# Minibinder design review: a bacterial DUF4442 domain-containing protein

Target sequence: MLSQAFKQTLAMRIFTFFKIPLLSYCKPWVVKLEPNYCEAVIPLNKRTRNHVKSLYFGALAIGADMAAGAFLMDTIRRSGQKVGFIFKDFTADFLKLAKSDVHFICTEGKKVRAVVQKTIQTKKRANTTVNIIAKCPKASGDDIVARFTLTISVKALPL

Starting binder: SDDDAEDDFYVVTVDPPRDGKPLRATIRYYDPDDDDEDAPRYAALAKQGFQIEVDPATGRITVVMPAKGLTFQDALGVLFVLQDFM

The two are predicted to dock like this:
């Protein structure tokens, strides 16, 4: 009946509608969320495209946040622990025009789980930096249209 | 006292493509103890509220904003707005 990807998309859409309206505005979809692989899509449409019919770089940045954030939020939820977080640094290089729906891929879920475990075990702030890439399979195949880094800083909180 | 140097803030930058380098965006979160050499200047700007700088030599846009009541996603929102000016 409901695929796992559909349920994950619905949960993300509901959460972002209330907490992260700009991401909800982009109409994102979760394609796949596995232990070490996240793929999510921001469609190219009137909400997200610029005057040259490619995805706005702001929408690209939001997609990268979505991909990294999926691992982080799922990991914190599964830990059953109160963990606060901030994002310290974000970088984005926009290499090519994104001329079709954009797929954001993060393969570093293990690093996110490790940093959450580290702060839980040590009770000290812990940081990790993850990489995200963006591709437009329909328009440019495997070409990377953008590269991102995001530094995640987490701290276990008293119960 | 009236010293706001301890308030957290965000700095958002966008560099237009230049000299073969791609368009680049950054967001950095600063707390009062950040040891980045530019942190004191940015902190002074953040005390004045939301501040925008444009470097006429490079076209870089820099936005400095207090983090009070805001999140990283709000800084992404600034980046989203800036996309129309690049």

All structures and binding outcomes here are computed predictions, with no experimental measurement behind them.

## Gln83→Asp + Phe85→Leu

In the starting binder's second helix, Gln83 lies against target Tyr56 and Phe57 and hydrogen-bonds to the Gly58 backbone, while Phe85 makes no stable contact. Once Gln83→Asp + Phe85→Leu is introduced, the predicted interaction strengthens, and this variant becomes the baseline.

Asp83 keeps both aromatic neighbors and hydrogen-bonds to target Asn50 and the Phe57 backbone. Leu85 only grazes target Leu10, and binder Asp34 gains a salt bridge to target Lys88. A short carboxylate plausibly suits the hydrogen-bond donors around position 83, although neither mutation is isolated.

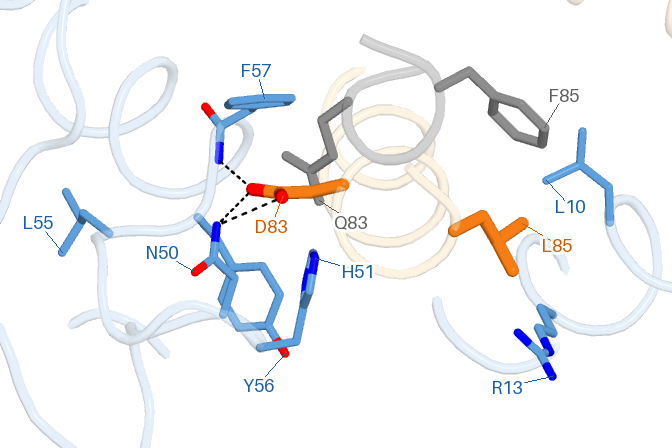
Gln83→Asp + Phe85→Leu near target Leu10, Asn50, Tyr56 and Phe57, with old side chains gray, new ones orange and target residues blue. Dashes in these pictures mark polar contacts in a single prediction; the text follows the consensus of the predictions, so the two can differ.

## Leu82→Met

Binder Leu82, in the same helix, rests on target Leu10. Leu82→Met is a probable wash for binding, so the baseline stands. Methionine only brushes Leu10, while binder Ile61, Val81 and Leu85 pick up contacts with target Phe6, Leu10 and Arg13, respectively. These small shifts may cancel out.

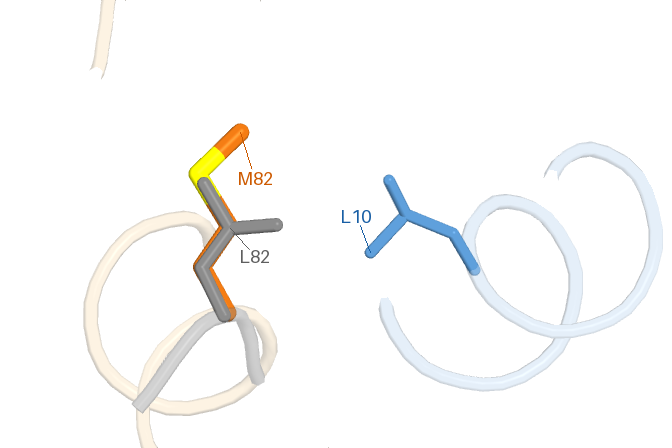
Leu82→Met beside target Leu10.

## Pro22→Phe + Arg28→Trp

Binder Pro22, in the loop before the second strand, touches target Asp93 and Leu95. Arg28, on that strand, skims target Lys88 and Asp89. Pro22→Phe + Arg28→Trp is predicted to weaken binding and is not kept.

Phe22 contacts target Phe94 and Leu95, and Trp28 lies against Asp89. The added bulk may not repay the loss of proline's rigidity or of a positive charge beside an aspartate.

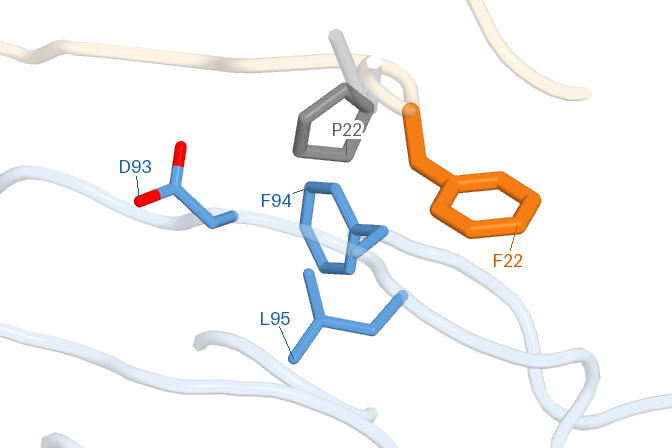
Pro22→Phe beside target Asp93, Phe94 and Leu95.

## Val81→Ile + Asp83→Arg

On the binder's second helix, Val81 meets target Arg13, Ile14 and Phe17, and Asp83 bonds to Asn50 and the Phe57 backbone. Val81→Ile + Asp83→Arg sharply decreases predicted affinity, and the baseline stays.

Ile81 has no lasting contact, Arg83 retains only target Tyr56, and binder Asp34 loses its salt bridge. Arginine is long and cannot accept hydrogen bonds as aspartate does, a likely cause, though Ile81 may contribute.

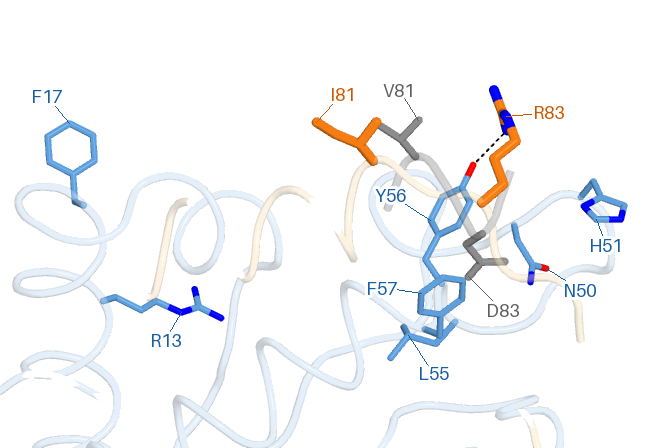
Val81→Ile + Asp83→Arg near target Arg13, Phe17, Asn50, Tyr56 and Phe57.

## Leu23→Ala + Tyr29→His

Binder Leu23 and Tyr29 sit at opposite ends of the second strand, pairing through their backbones with target Phe94 and Lys88. Leu23 also touches target Phe57, and Tyr29 touches Ile86. With Leu23→Ala + Tyr29→His, the modelled interaction is essentially unaltered, and neither mutation is retained.

Both backbone pairings survive, as does the Phe57 contact, though Ile86 is released. Main-chain bonding seems to matter more here than large side chains.

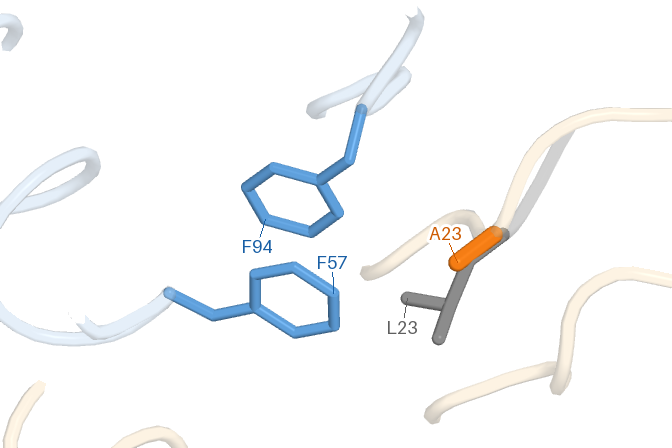
Leu23→Ala beside target Phe57 and Phe94.

## Phe72→Leu

Binder Phe72, in the second helix, sits against target Phe87, Phe90 and Leu150. Phe72→Leu is a probable impairment to binding and is set aside.

Leucine reaches both phenylalanines but not Leu150. Binder Tyr29 loses its backbone pairing with target Lys88, and Asp34 loses its salt bridge. The larger ring probably fills this hydrophobic patch better and steadies the neighboring strand.

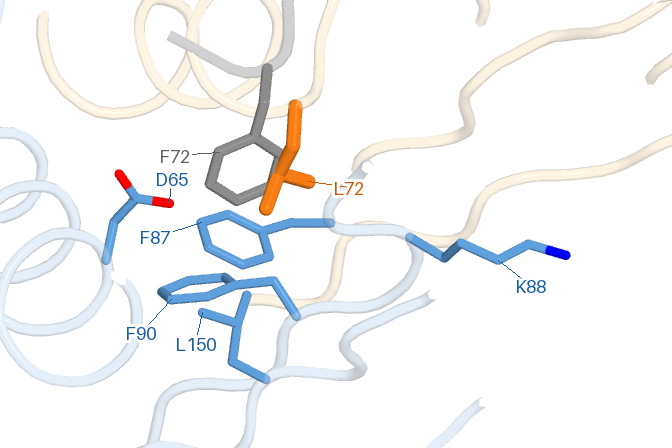
Phe72→Leu among target Phe87, Phe90 and Leu150.

## Phe50→Gly

Phe50, in a binder loop, covers target Ala11, Ile14 and Phe15. Phe50→Gly has no appreciable effect on predicted binding, leaving the baseline in place. Glycine makes no persistent contact, so this patch appears to contribute little, despite its hydrophobic character.

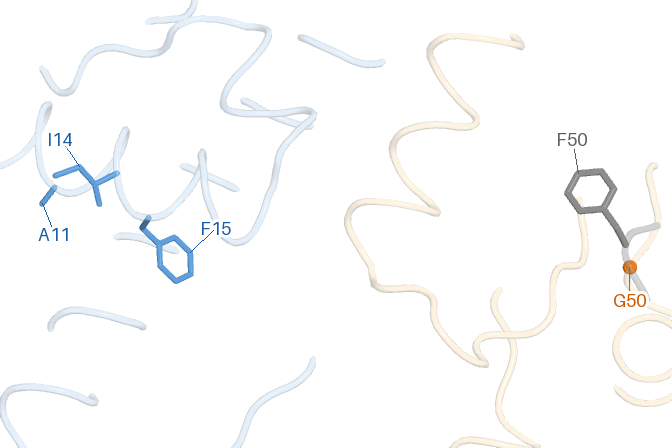
Phe50→Gly near target Ala11, Ile14 and Phe15.

## Pro22→His + Asp34→Gln + Phe50→Ile

All three are binder loop residues: Pro22 touches target Asp93 and Leu95, Asp34 pairs with Lys88, and Phe50 covers Ala11, Ile14 and Phe15. The combined change decreases computed affinity and is dropped.

His22 contacts target Phe94 and hydrogen-bonds to the Leu95 backbone, but Gln34 and Ile50 disengage, and binder Tyr29 loses its backbone pairing with Lys88. Since position 50 tolerates glycine, the missing charge or proline is the likelier cause.

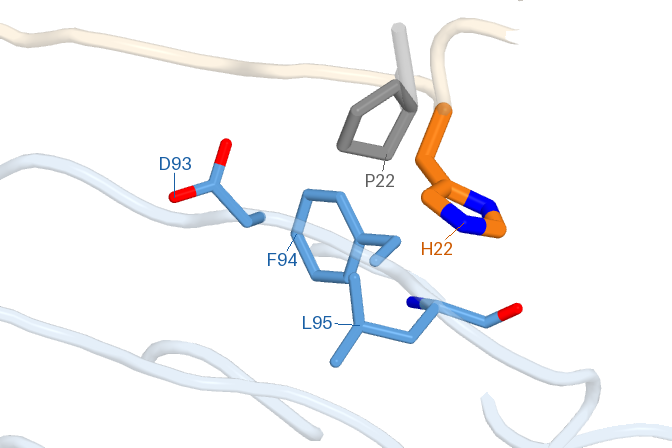
Pro22→His beside target Asp93, Phe94 and Leu95.

## Phe72→Leu + Leu85→Phe

In the binder's second helix, Phe72 contacts target Phe87, Phe90 and Leu150, while Leu85 grazes Leu10. Once Phe72→Leu + Leu85→Phe is introduced, the predicted interaction weakens, and the baseline holds.

Leu72 again falls short of Leu150, binder Asp34 again loses its salt bridge, and Phe85 finds no stable partner. Phe72→Leu is unfavorable alone, so it could account for this result.

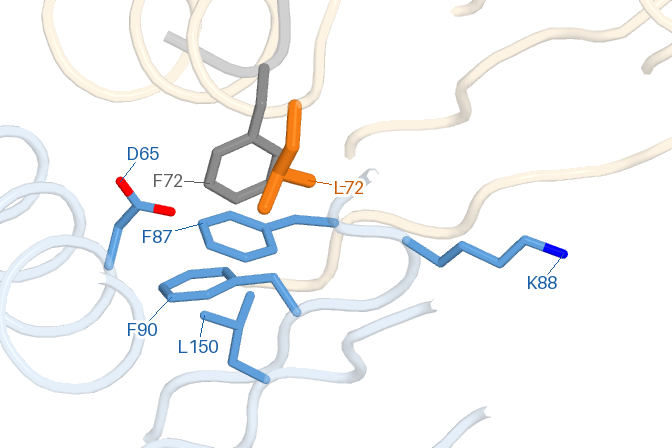
Phe72→Leu near target Phe87, Lys88, Phe90 and Leu150.

## Gln73→Tyr

Binder Gln73, in the second helix, hydrogen-bonds to target Asp65. Gln73→Tyr is a probable improvement in binding and becomes the baseline.

Tyrosine keeps a hydrogen bond to Asp65 while also packing against that residue and target Leu23. Binder Leu76 gains contact with target Gly58. A ring bearing a hydroxyl likely suits this mixed surface by burying nonpolar area while still satisfying the carboxylate.

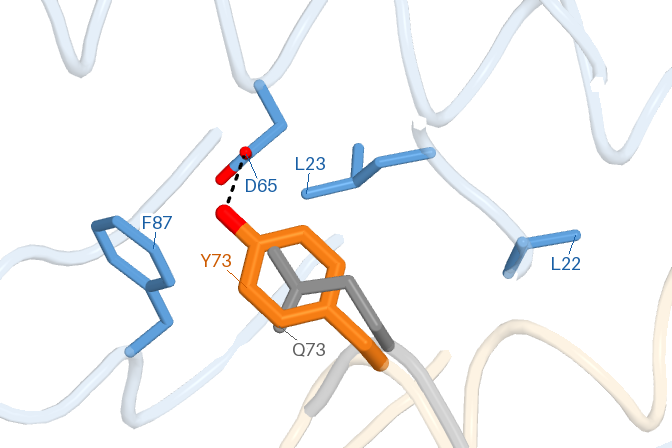
Gln73→Tyr near target Leu22, Leu23, Asp65 and Phe87.

## Ala25→Pro + Leu76→Gln + Leu79→Arg

Ala25, on the binder's second strand, pairs with the target Ala92 backbone and touches Phe94. In the second helix, Leu76 meets target Gly58, Ala61 and Ile62, and Leu79 lightly contacts Phe57, Gly58, Ala61 and Phe90. Together the mutations are predicted to weaken binding severely, and they are discarded.

No reliable bound arrangement emerges. Proline lacks the amide hydrogen used in strand pairing, and the other mutations put polar groups against a nonpolar surface. Any of them could be responsible.

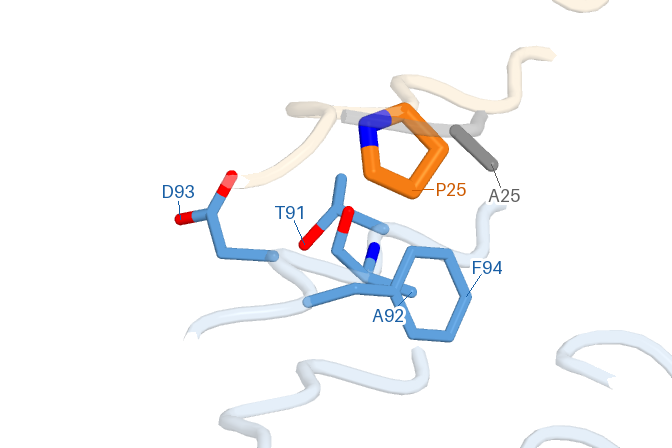
Ala25→Pro near target Thr91, Ala92, Asp93 and Phe94, with the variant laid onto the earlier design's pose.

## Phe50→Leu + Phe72→Leu + Leu76→Met

In this baseline, binder loop residue Phe50 touches target Ile14. On the helix, Phe72 meets Phe87 and Phe90, and Leu76 meets Gly58, Ala61 and Ile62. The triple mutation decreases predicted affinity and is not carried forward.

Leu50 disengages, Leu72 keeps only Phe87, and Met76 trades Gly58 for Phe90. Binder Asp34 also loses its salt bridge. Phe72→Leu is again the main suspect, leaving methionine's own effect unresolved.

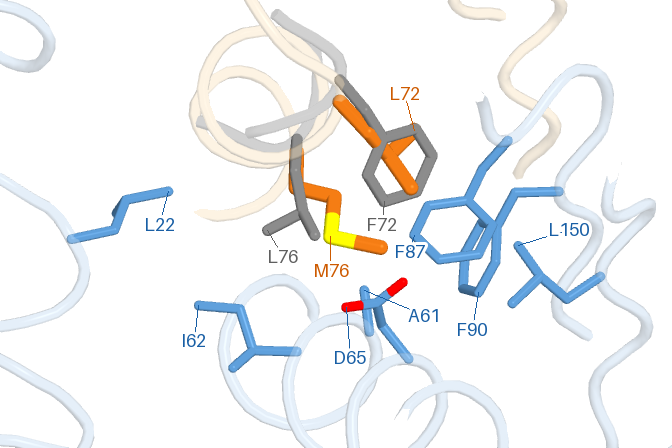
Phe72→Leu + Leu76→Met near target Ala61, Ile62, Phe87 and Phe90.

## Leu23→Ile

Binder Leu23, just before the second strand, contacts target Phe57 and Phe94 and pairs with the Phe94 backbone. With Leu23→Ile, the modelled interaction weakens, so leucine stays.

Local contacts are unchanged and do not explain the result. Farther along, binder Arg28 gains a salt bridge to target Asp89, while Tyr29 loses a hydrogen bond to Lys88 and Asp34 loses its salt bridge. Branching near the backbone might shift the strand, which would fit the earlier tolerance of alanine.

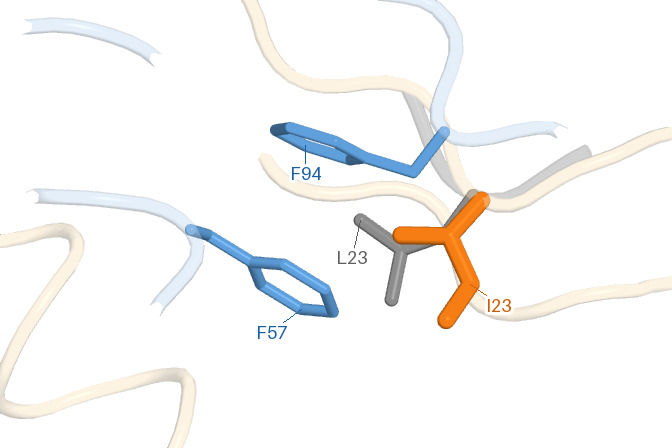
Leu23→Ile beside target Phe57 and Phe94.

## Arg24→Phe + Ala25→Gly + Asp74→Asn

On the binder's second strand, Arg24 forms a salt bridge with target Asp93, and Ala25 pairs with Ala92 and touches Phe94. Helix residue Asp74 lies against target Phe18. This combination is a probable major impairment to binding, and the baseline remains.

The variant cannot be placed on the target with confidence. Removing a charge pair while making the strand more flexible could undo the pairing, but the three effects cannot be separated.

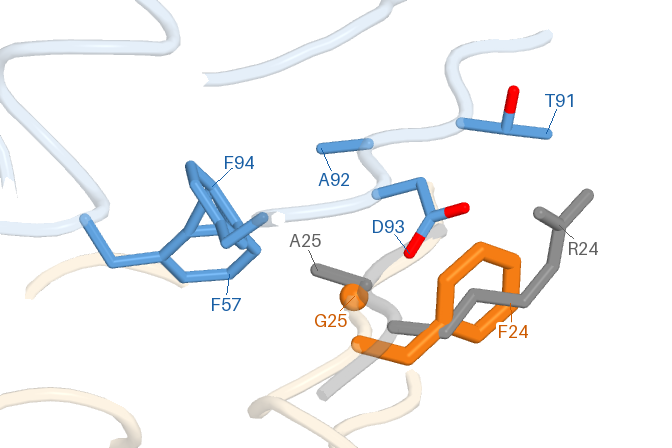
Arg24→Phe + Ala25→Gly near target Ala92, Asp93 and Phe94.

## Asp19→Asn

Asp19 sits in a binder loop without lasting target contact. Asp19→Asn is predicted to weaken binding and is not adopted.

Asn19 is equally detached. Elsewhere, binder Asp31 loses a salt bridge to target Lys88, and Tyr73 gains contact with target Phe87. Nothing local explains the decline, though loop shape or overall charge may matter.

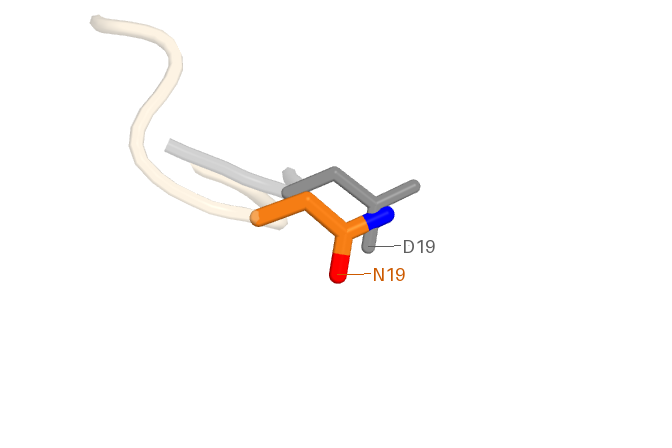
Asp19→Asn, with no target residue close enough to be drawn.

## Val54→Tyr + Leu76→Ala + Met86→Phe

Val54, on the binder's third strand, skims target Phe6. Helix residue Leu76 meets target Gly58, Ala61 and Ile62, and terminal Met86 rests on Phe57. These mutations together increase predicted affinity and form the new baseline.

Tyr54 has no stable target contact, Ala76 only brushes the same neighbors, and Phe86 grazes target His51. Binder Tyr73 gains contact with target Ile62. A smaller residue at 76 may let the helix settle closer, but the contacts offer little explanation and no mutation can take sole credit.

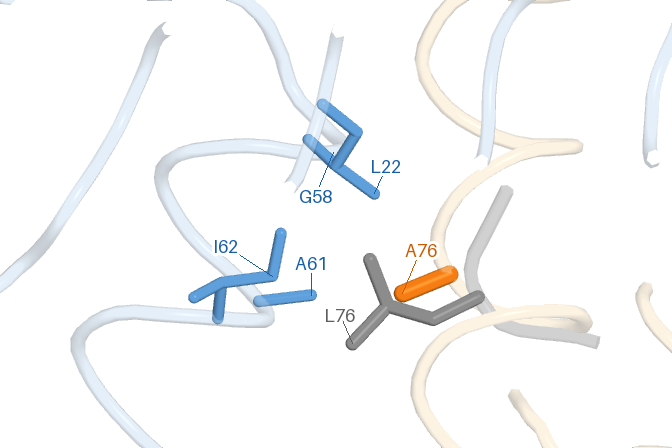
Leu76→Ala near target Leu22, Gly58, Ala61 and Ile62.

## Ile27→Lys

Ile27, midway along the binder's second strand, lies against target Phe90 and pairs with its backbone. Once Ile27→Lys is introduced, the predicted interaction weakens greatly, and the baseline is kept.

Lysine preserves both interactions, but binder Tyr29 loses a hydrogen bond to target Lys88, and Tyr73 loses its bond to Asp65. Placing a charge in this hydrophobic setting is probably costly and may disturb both strand and helix.

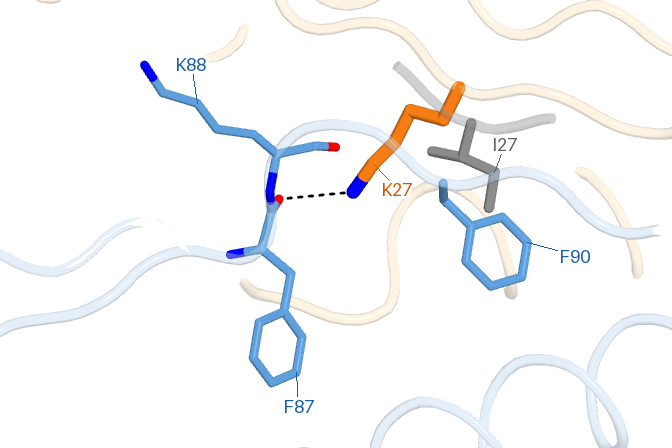
Ile27→Lys near target Phe87, Lys88 and Phe90.

## The final design

The best design carries Gln73→Tyr, Gln83→Asp + Phe85→Leu, and Val54→Tyr + Leu76→Ala + Met86→Phe. It is predicted to bind far better than the starting binder, with a confidently modelled interface.

Final binder: SDDDAEDDFYVVTVDPPRDGKPLRATIRYYDPDDDDEDAPRYAALAKQGFQIEYDPATGRITVVMPAKGLTFYDAAGVLFVLDDLF

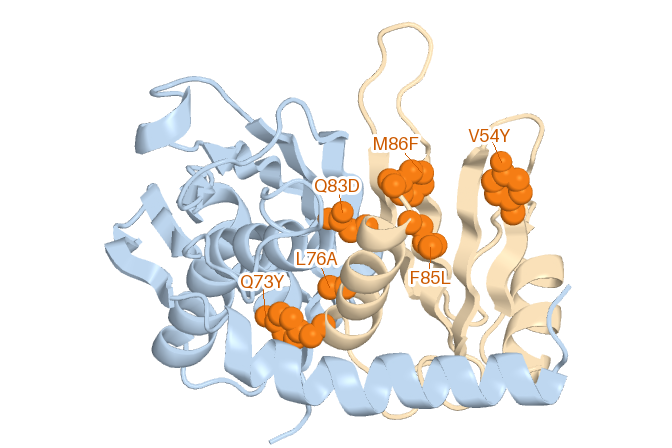
The whole final complex, with the target pale blue, the binder pale orange and side chains that differ from the start as orange spheres.

## What the predictions favor

The predictions favor a binder strand whose residues 23, 25, 27 and 29 pair with the backbones of target Phe94, Ala92, Phe90 and Lys88. Position 27 prefers hydrophobic isoleucine to lysine, and position 23 accepts leucine or alanine better than isoleucine. Pro22 and Ala25 are best kept, although their replacements appear only in combinations. Complementary charges flank the strand, with binder Arg24 facing target Asp93, and Asp31 and Asp34 facing Lys88.

On the binder helix, the favored residues are aromatic Phe72 against target Phe87 and Phe90, Tyr73 bonded to Asp65, and short, acidic Asp83 at Asn50 and the Phe57 backbone. Phe80 covers target Leu22, Tyr56 and Ile62 but is never varied. Positions 76 and 79 seem best left nonpolar, with alanine sufficient at 76, while 50 and 82 show some freedom.

The changes to avoid are a smaller side chain at 72, a positive charge at 27 and probably at 79 or 83, proline or glycine within the paired strand, and, for less clear reasons, neutralizing Asp19.